The surface covered by the binder was a largely helical patch of the NIF system FeS cluster assembly NifU C-terminal domain-containing protein. Methionine, leucine, threonine and tryptophan side chains lay there among small and polar residues, together with a glutamate and an arginine. The binder was a miniprotein of 77 residues.

Target sequence: MASKEQIEVVLEKVRAGLRSEGGDIEFVDIKDNVMYVKLKGACGTCQMSTLTMKNWVEATIKREIPEITAVQAV

Starting binder sequence: SNPVMNAASYLIHLVKLAKFMPDEEFKEMAKKQVKIILKSPKNRKLAKKLLKIIDEGLTEDNKDEFARLAKKIVDNQ

The two are predicted to dock like this:
């Protein structure tokens, strides 16, 4: 499994995209190869914006950490 | 819930993320949405213009036109 340092490097890349839209992300946990995160800020104010952000976040995390099979927002 | 409007709105937001993702990934995600819009005869001409830009590759020169076309589909709903 990827180290905490590697996860934070990937999350900083994700944060660059989210911050351009007024959002942020917090790591919660990894369980059974599913990463759990909190999406913060403006990401939750528009349903289509939230869906686009979540799908992009998941795609980015899966590309950078191949053992992650899904990303769940909590 | 209007699938064409939802797909066009998705494209407007995806364009803003294009610089944070590989070109191939943008193309793949964008094509999925354009296929939904293509099912609408009313919007087919606009959808084909979007698809042409996707196939050429999104650039700083065509990014505003892509967003404008997607917004026009939203406004047509």
């Amino acid at each position: 499994m990827a180290s905490k340092e590697q996860i934070e490097v990937v999350l900083e890349k994700v944060r660059a995209g989210l911050r351009s839209e007024g959002g942020d992300i917090e790591f919660v946990d990894i369980k059974d190869n599913v990463m759990y995160v909190k999406l913060k800020g403006a990401c939750g104010t528009c349903q289509m914006s939230t869906l686009t952000m979540k799908n992009w976040v998941e795609a980015t995390i899966k590309r950078e950490i191949p053992e992650i099979t899904a990303v769940q927002a909590v | 819930s209007n699938p064409v409007m939802n797909a066009a709105s998705y494209l407007i937001h995806l364009v803003k993320l294009a610089k944070f993702m590989p070109d191939e990934e943008f193309k793949e995600m964008a094509k999925k949405q354009v296929k939904i819009i293509l099912k609408s005869p009313k919007n087919r001409k606009l959808a084909k213009k979007l698809l042409k830009i996707i196939d050429e590759g999104l650039t700083e020169d065509n990014k505003d036109e892509f967003a404008r076309l997607a917004k026009k589909i939203v406004d047509n709903q």

Binding was never measured, and all structures and outcomes described here were computed.

In the starting model, the binder's first helix ran along the patch, from N6 and S9 against target M48 to L17 and F20 against target W56. The following loop and second helix reached target N55, W56 and R63. Each candidate was made by replacing binder residues in the baseline, the best design up to that point, and was compared with it.

The affinity of the E25M candidate was estimated to be higher than that of the starting design. In the second helix, E25 had formed a salt bridge with target R63. Methionine gave this up but still lay against the arginine and also reached target A59, while binder M29 gained contact with target W56. Nonpolar packing seemed to be worth more here than the charge pair, and the candidate became the baseline.

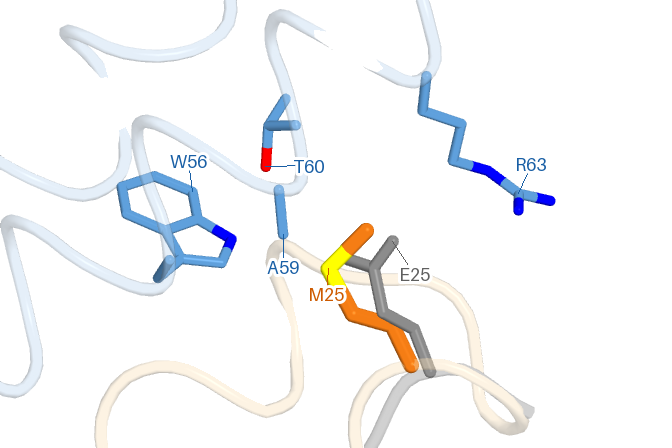
E25M near target W56, A59, T60 and R63, with the old side chain in gray, the new one in orange and target residues in blue. Each close-up shows one of several predicted models, with close polar atoms joined by dashes; some don't hold up in repeat predictions, and the text doesn't count them.

The neighboring replacement E24D strengthened predicted binding and was also carried forward. Glutamate and aspartate both formed a salt bridge with target R63, so the contacts did not explain the gain. The shorter side chain may have had less freedom to lose on pairing.

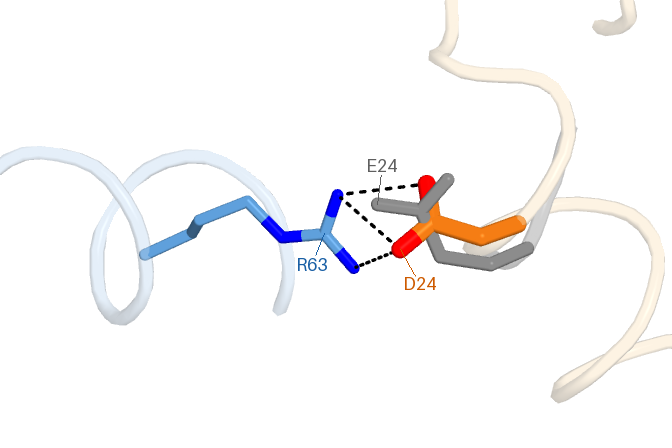
E24D beside target R63.

Relative to this baseline, F20V greatly weakened the modelled association. At the end of the first helix, F20 had covered target A16, G17, S20 and W56. Valine reached only G17 and W56, and binder M29 lost its contact with that tryptophan. The small target residues probably left a space that a ring filled better than a short, branched side chain.

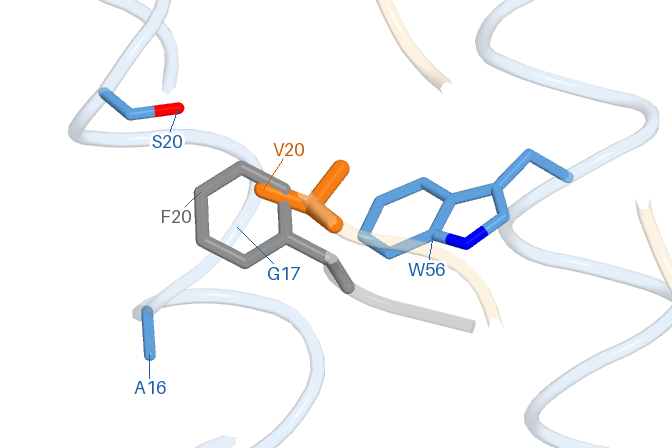
F20V with target A16, G17, S20 and W56.

Making Y10Q, L17H and F20W together was expected to compromise binding severely. In the baseline, Y10 lay against target L51 and T52 and hydrogen-bonded to N55, while binder L17 and F20 both met target G17 and W56. The candidate could not be placed reliably on the target. Added polarity or the larger ring might have been responsible, but their effects could not be separated.

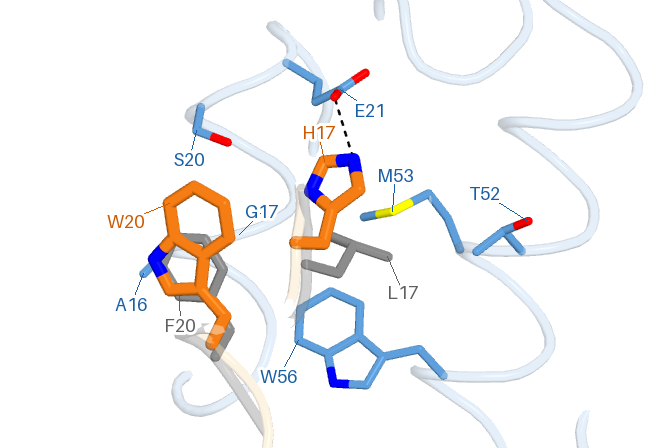
L17H and F20W with target A16, G17, S20, E21, T52, M53 and W56.

H13L was predicted to come out far behind the baseline. Midway along the first helix, histidine had touched target M48, S49 and T52; leucine exchanged M48 for E21 and M53. Binder P22 gained target R63, but binder S9 lost target M48, and binder L14 and L17 lost target T52, suggesting that the helix sat less well.

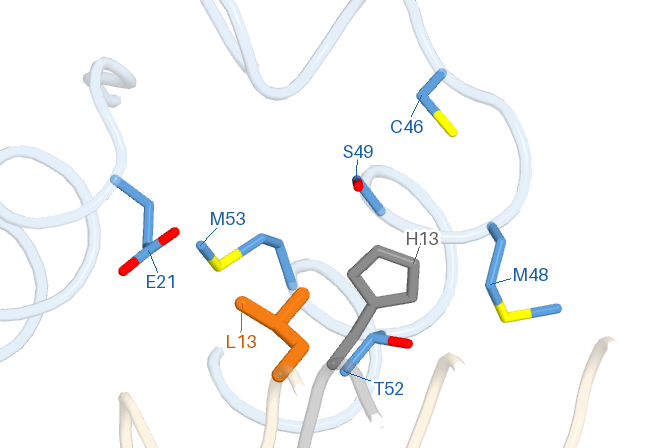
H13L among target E21, C46, M48, S49, T52 and M53.

With M21F introduced, the computed affinity fell sharply. M21, in the loop after the first helix, had rested against target W56, whereas the candidate yielded no dependable bound arrangement. A rigid ring may have been unable to fit where flexible methionine did.

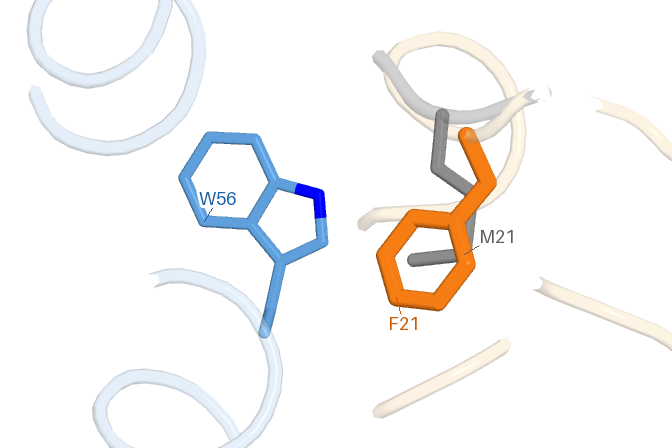
M21F beside target W56.

The K16E candidate's affinity was estimated to be lower than the baseline's. Lysine in the first helix had lain against target E21, and glutamate put a negative charge close to that acidic residue. Repulsion was a plausible cause, although binder L14 also lost contact with target T52.

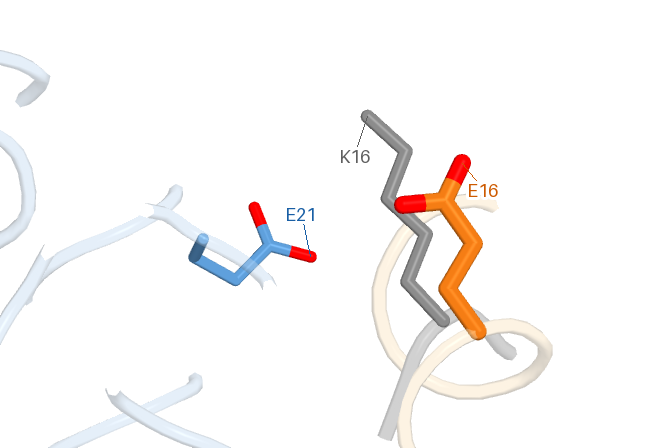
K16E beside target E21.

The combination of K16Y, F20Y and D24Q greatly weakened predicted binding. It removed the positive charge near target E21, added a hydroxyl to the ring beside target W56, and neutralized the partner of target R63. The resulting complex was too uncertain to interpret, and no single replacement could be blamed.

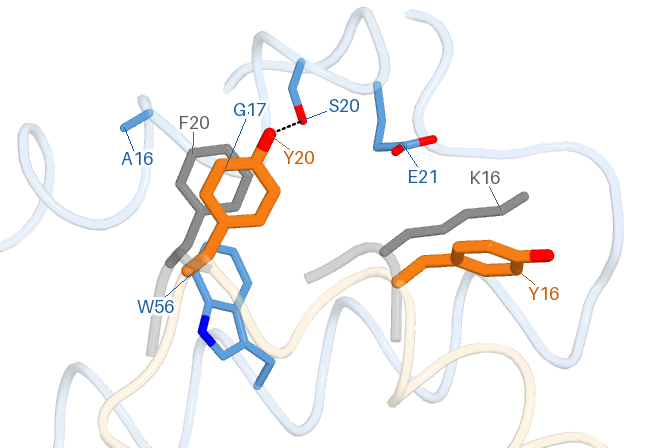
F20Y and K16Y with target A16, G17, S20, E21 and W56.

Compared with the baseline, K16S weakened the modelled association. Both the serine and binder H13 formed hydrogen bonds to target E21, but H13 traded target M48 for M53, and binder L14 and L17 lost target T52. Taken with K16E, this suggested that lysine's length and positive charge suited the site better than the new hydrogen bonds did.

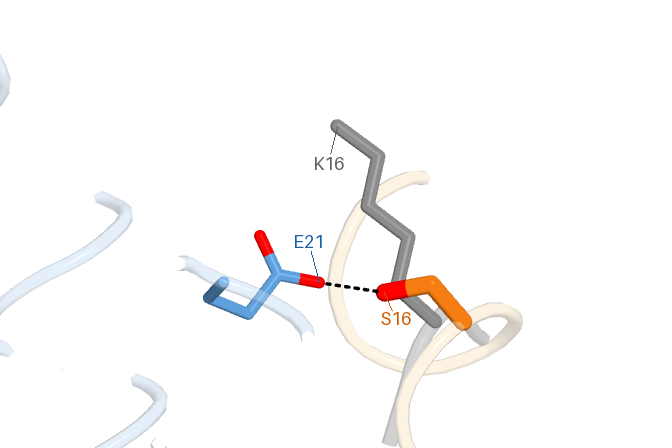
K16S beside target E21.

Binding was expected to suffer if L17F were made. Leucine in the first helix had contacted target G17, T52, M53 and W56, and phenylalanine retained these while adding E21. The wider contact brought no benefit, perhaps because the ring crowded the site or shielded the target's carboxylate from water.

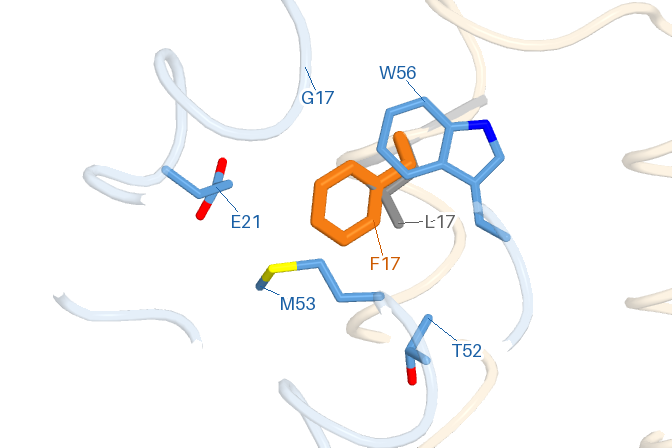
L17F among target G17, E21, T52, M53 and W56.

H13F came out behind the baseline in the prediction. Like leucine at this position, phenylalanine kept target S49 and T52 but left M48 for E21 and M53. Neither nonpolar residue matched histidine, whose smaller, polar ring may have better suited the target's nearby hydroxyl groups.

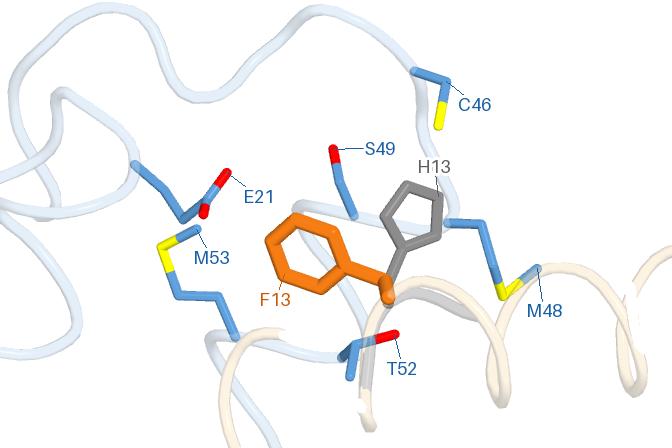
H13F among target E21, C46, M48, S49, T52 and M53.

When D24H was introduced, the computed affinity dropped steeply. The salt bridge to target R63 disappeared, and histidine found no lasting contact of its own. Binder P22 came against the arginine but evidently did not compensate, which pointed to the value of a negative charge at position 24.

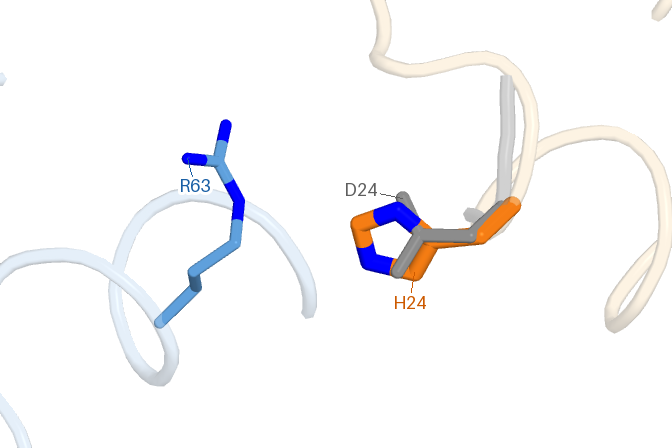
D24H near target R63.

For the candidate combining Y10L, L17I and N43S, affinity was estimated to be higher than the baseline's. L10 gave up tyrosine's hydrogen bond to target N55, kept L51 and T52, and added M48. Binder I17 retained target M53 and W56 but not G17 or T52. Position 43, in the third helix, had no persistent target contact before or after. A better nonpolar fit along the first helix was a possible explanation, although no replacement could be credited alone. All three entered the baseline.

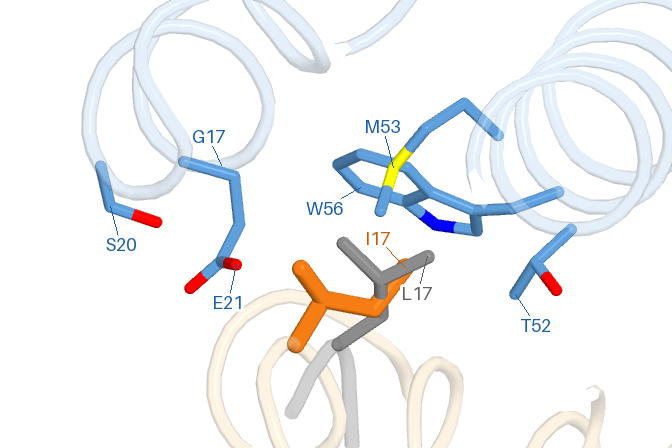
L17I among target G17, S20, E21, T52, M53 and W56.

D23A, in the binder's second helix, left predicted binding about as it was. Neither aspartate nor alanine engaged the target consistently, which probably explained why this charge was dispensable while that of binder D24 mattered. The replacement was not retained.

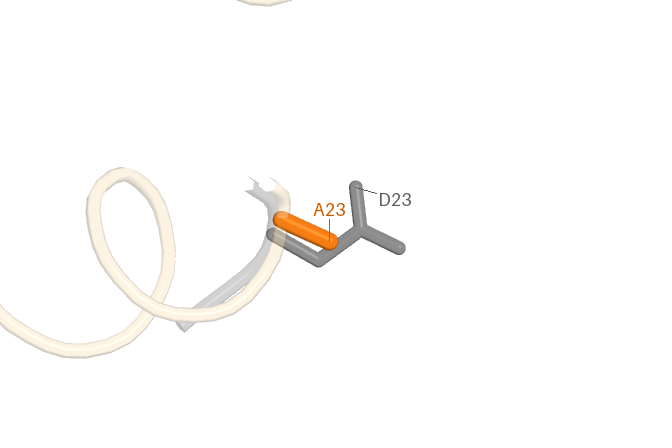
D23A, with no target residue close enough to be drawn.

Relative to the baseline, L10R greatly weakened the modelled association. Leucine had spanned target M48, L51 and T52, whereas arginine kept only M48. Binder H13 also lost that methionine, while binder I17 gained target E21. A charged side chain appeared poorly suited to this largely nonpolar patch.

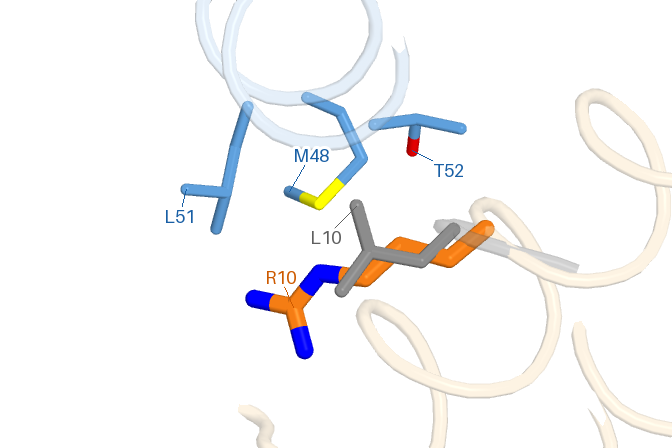
L10R with target M48, L51 and T52.

M25K was expected to impair binding severely. Methionine had lain against target A59 and R63, but with lysine the binder's placement became uncertain. A positive charge beside the arginine would probably be repelled, and both charged residues examined at this position fared worse than methionine.

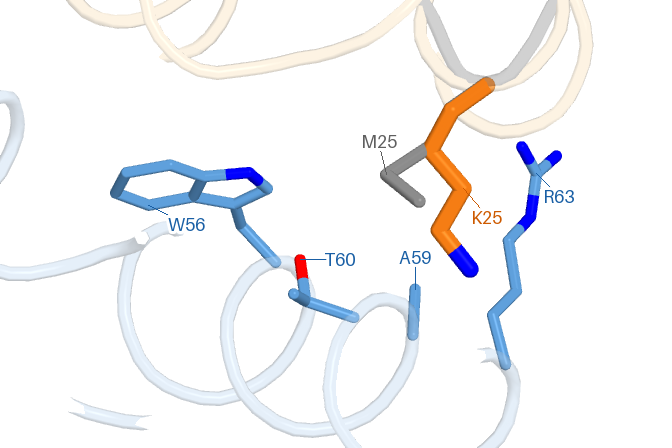
M25K, laid onto the earlier design's pose, with target W56, A59, T60 and R63.

L10M was predicted to come out roughly level with the baseline. Methionine preserved the contacts with target M48 and L51 and lost T52, suggesting that nonpolar cover of the hydrophobic residues mattered more than the exact shape of the side chain. Leucine stayed in the baseline.

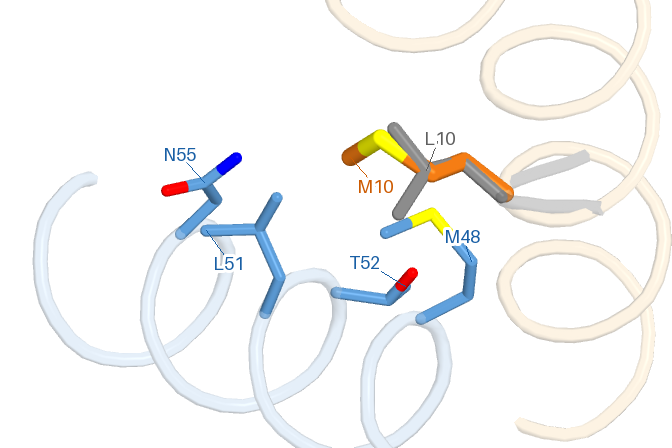
L10M with target M48, L51, T52 and N55.

With I17T in place, the computed affinity fell far below the baseline's. Isoleucine had nestled against target M53 and W56, and no reliable complex emerged with threonine. Both side chains branch at the same carbon, so threonine's smaller size and polar hydroxyl were the likely liabilities.

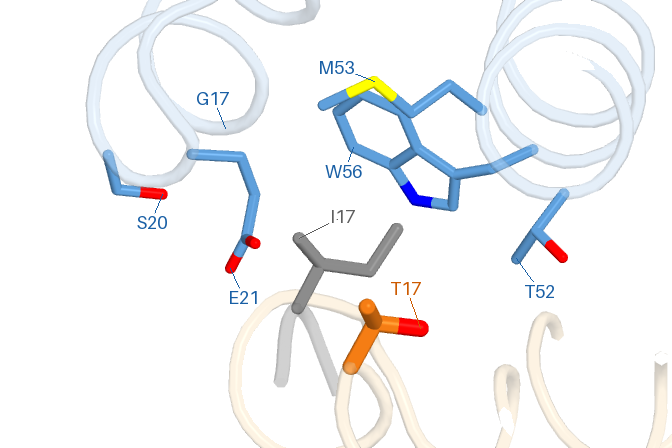
I17T with target G17, S20, E21, T52, M53 and W56.

The estimated affinity of the L14F candidate was much lower than that of the baseline. The ring kept leucine's contact with target T52 and added N55, and binder M29 gained target A59. Along the first helix, however, binder N6, H13 and K16 lost target M48, S49 and E21, respectively. The extra bulk may have levered the helix out of position.

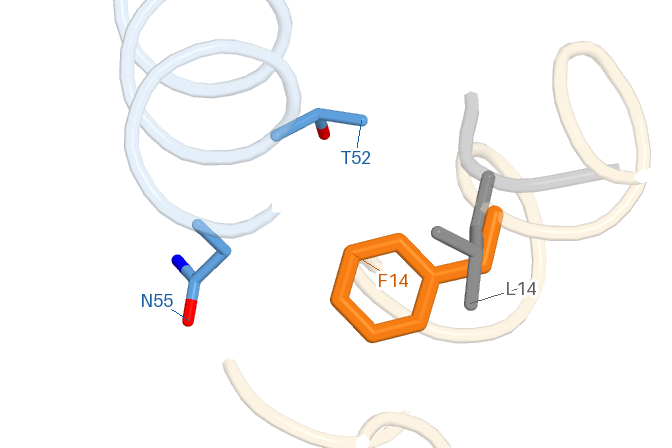
L14F beside target T52 and N55.

The best design overall therefore carried Y10L, L17I, E24D, E25M and N43S. It was predicted to bind far better than the starting design, and its interface was modelled with confidence.

Final binder sequence: SNPVMNAASLLIHLVKIAKFMPDDMFKEMAKKQVKIILKSPKSRKLAKKLLKIIDEGLTEDNKDEFARLAKKIVDNQ

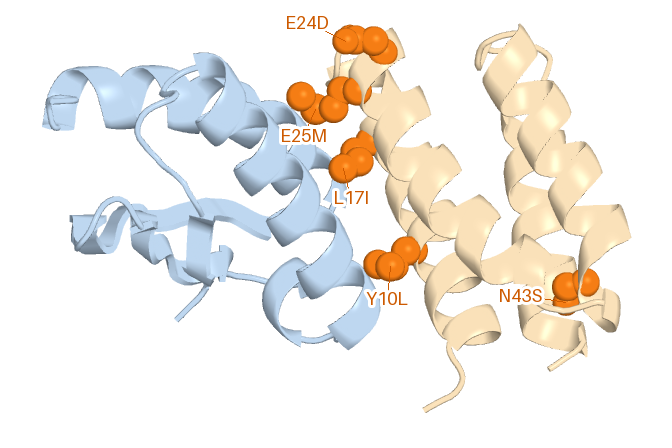
The final complex, with the target in pale blue, the binder in pale orange and the side chains that differ from the start as orange spheres.

Taken together, the predictions favored a first helix with nonpolar side chains closely matched in size to the target's surface. Binder position 10 suited leucine or methionine against target M48 and L51, and position 14 suited leucine against target T52. Around target W56, the favored binder residues were isoleucine or leucine at 17, phenylalanine at 20 and methionine at 21. Binder N6, S9 and M29 also lay in the interface but were never varied.

The predictions also favored histidine at binder position 13 beside target S49 and T52, and lysine at 16 beside target E21. Target R63 was best served by aspartate at binder position 24 for charge pairing and methionine at 25 for packing. The binder changes they disfavored were phenylalanine at 14, 17 or 21, a small side chain at 20, a polar one at 17, a nonpolar one at 13, positive charge at 10 or 25, and loss of the complementary charges at 16 and 24.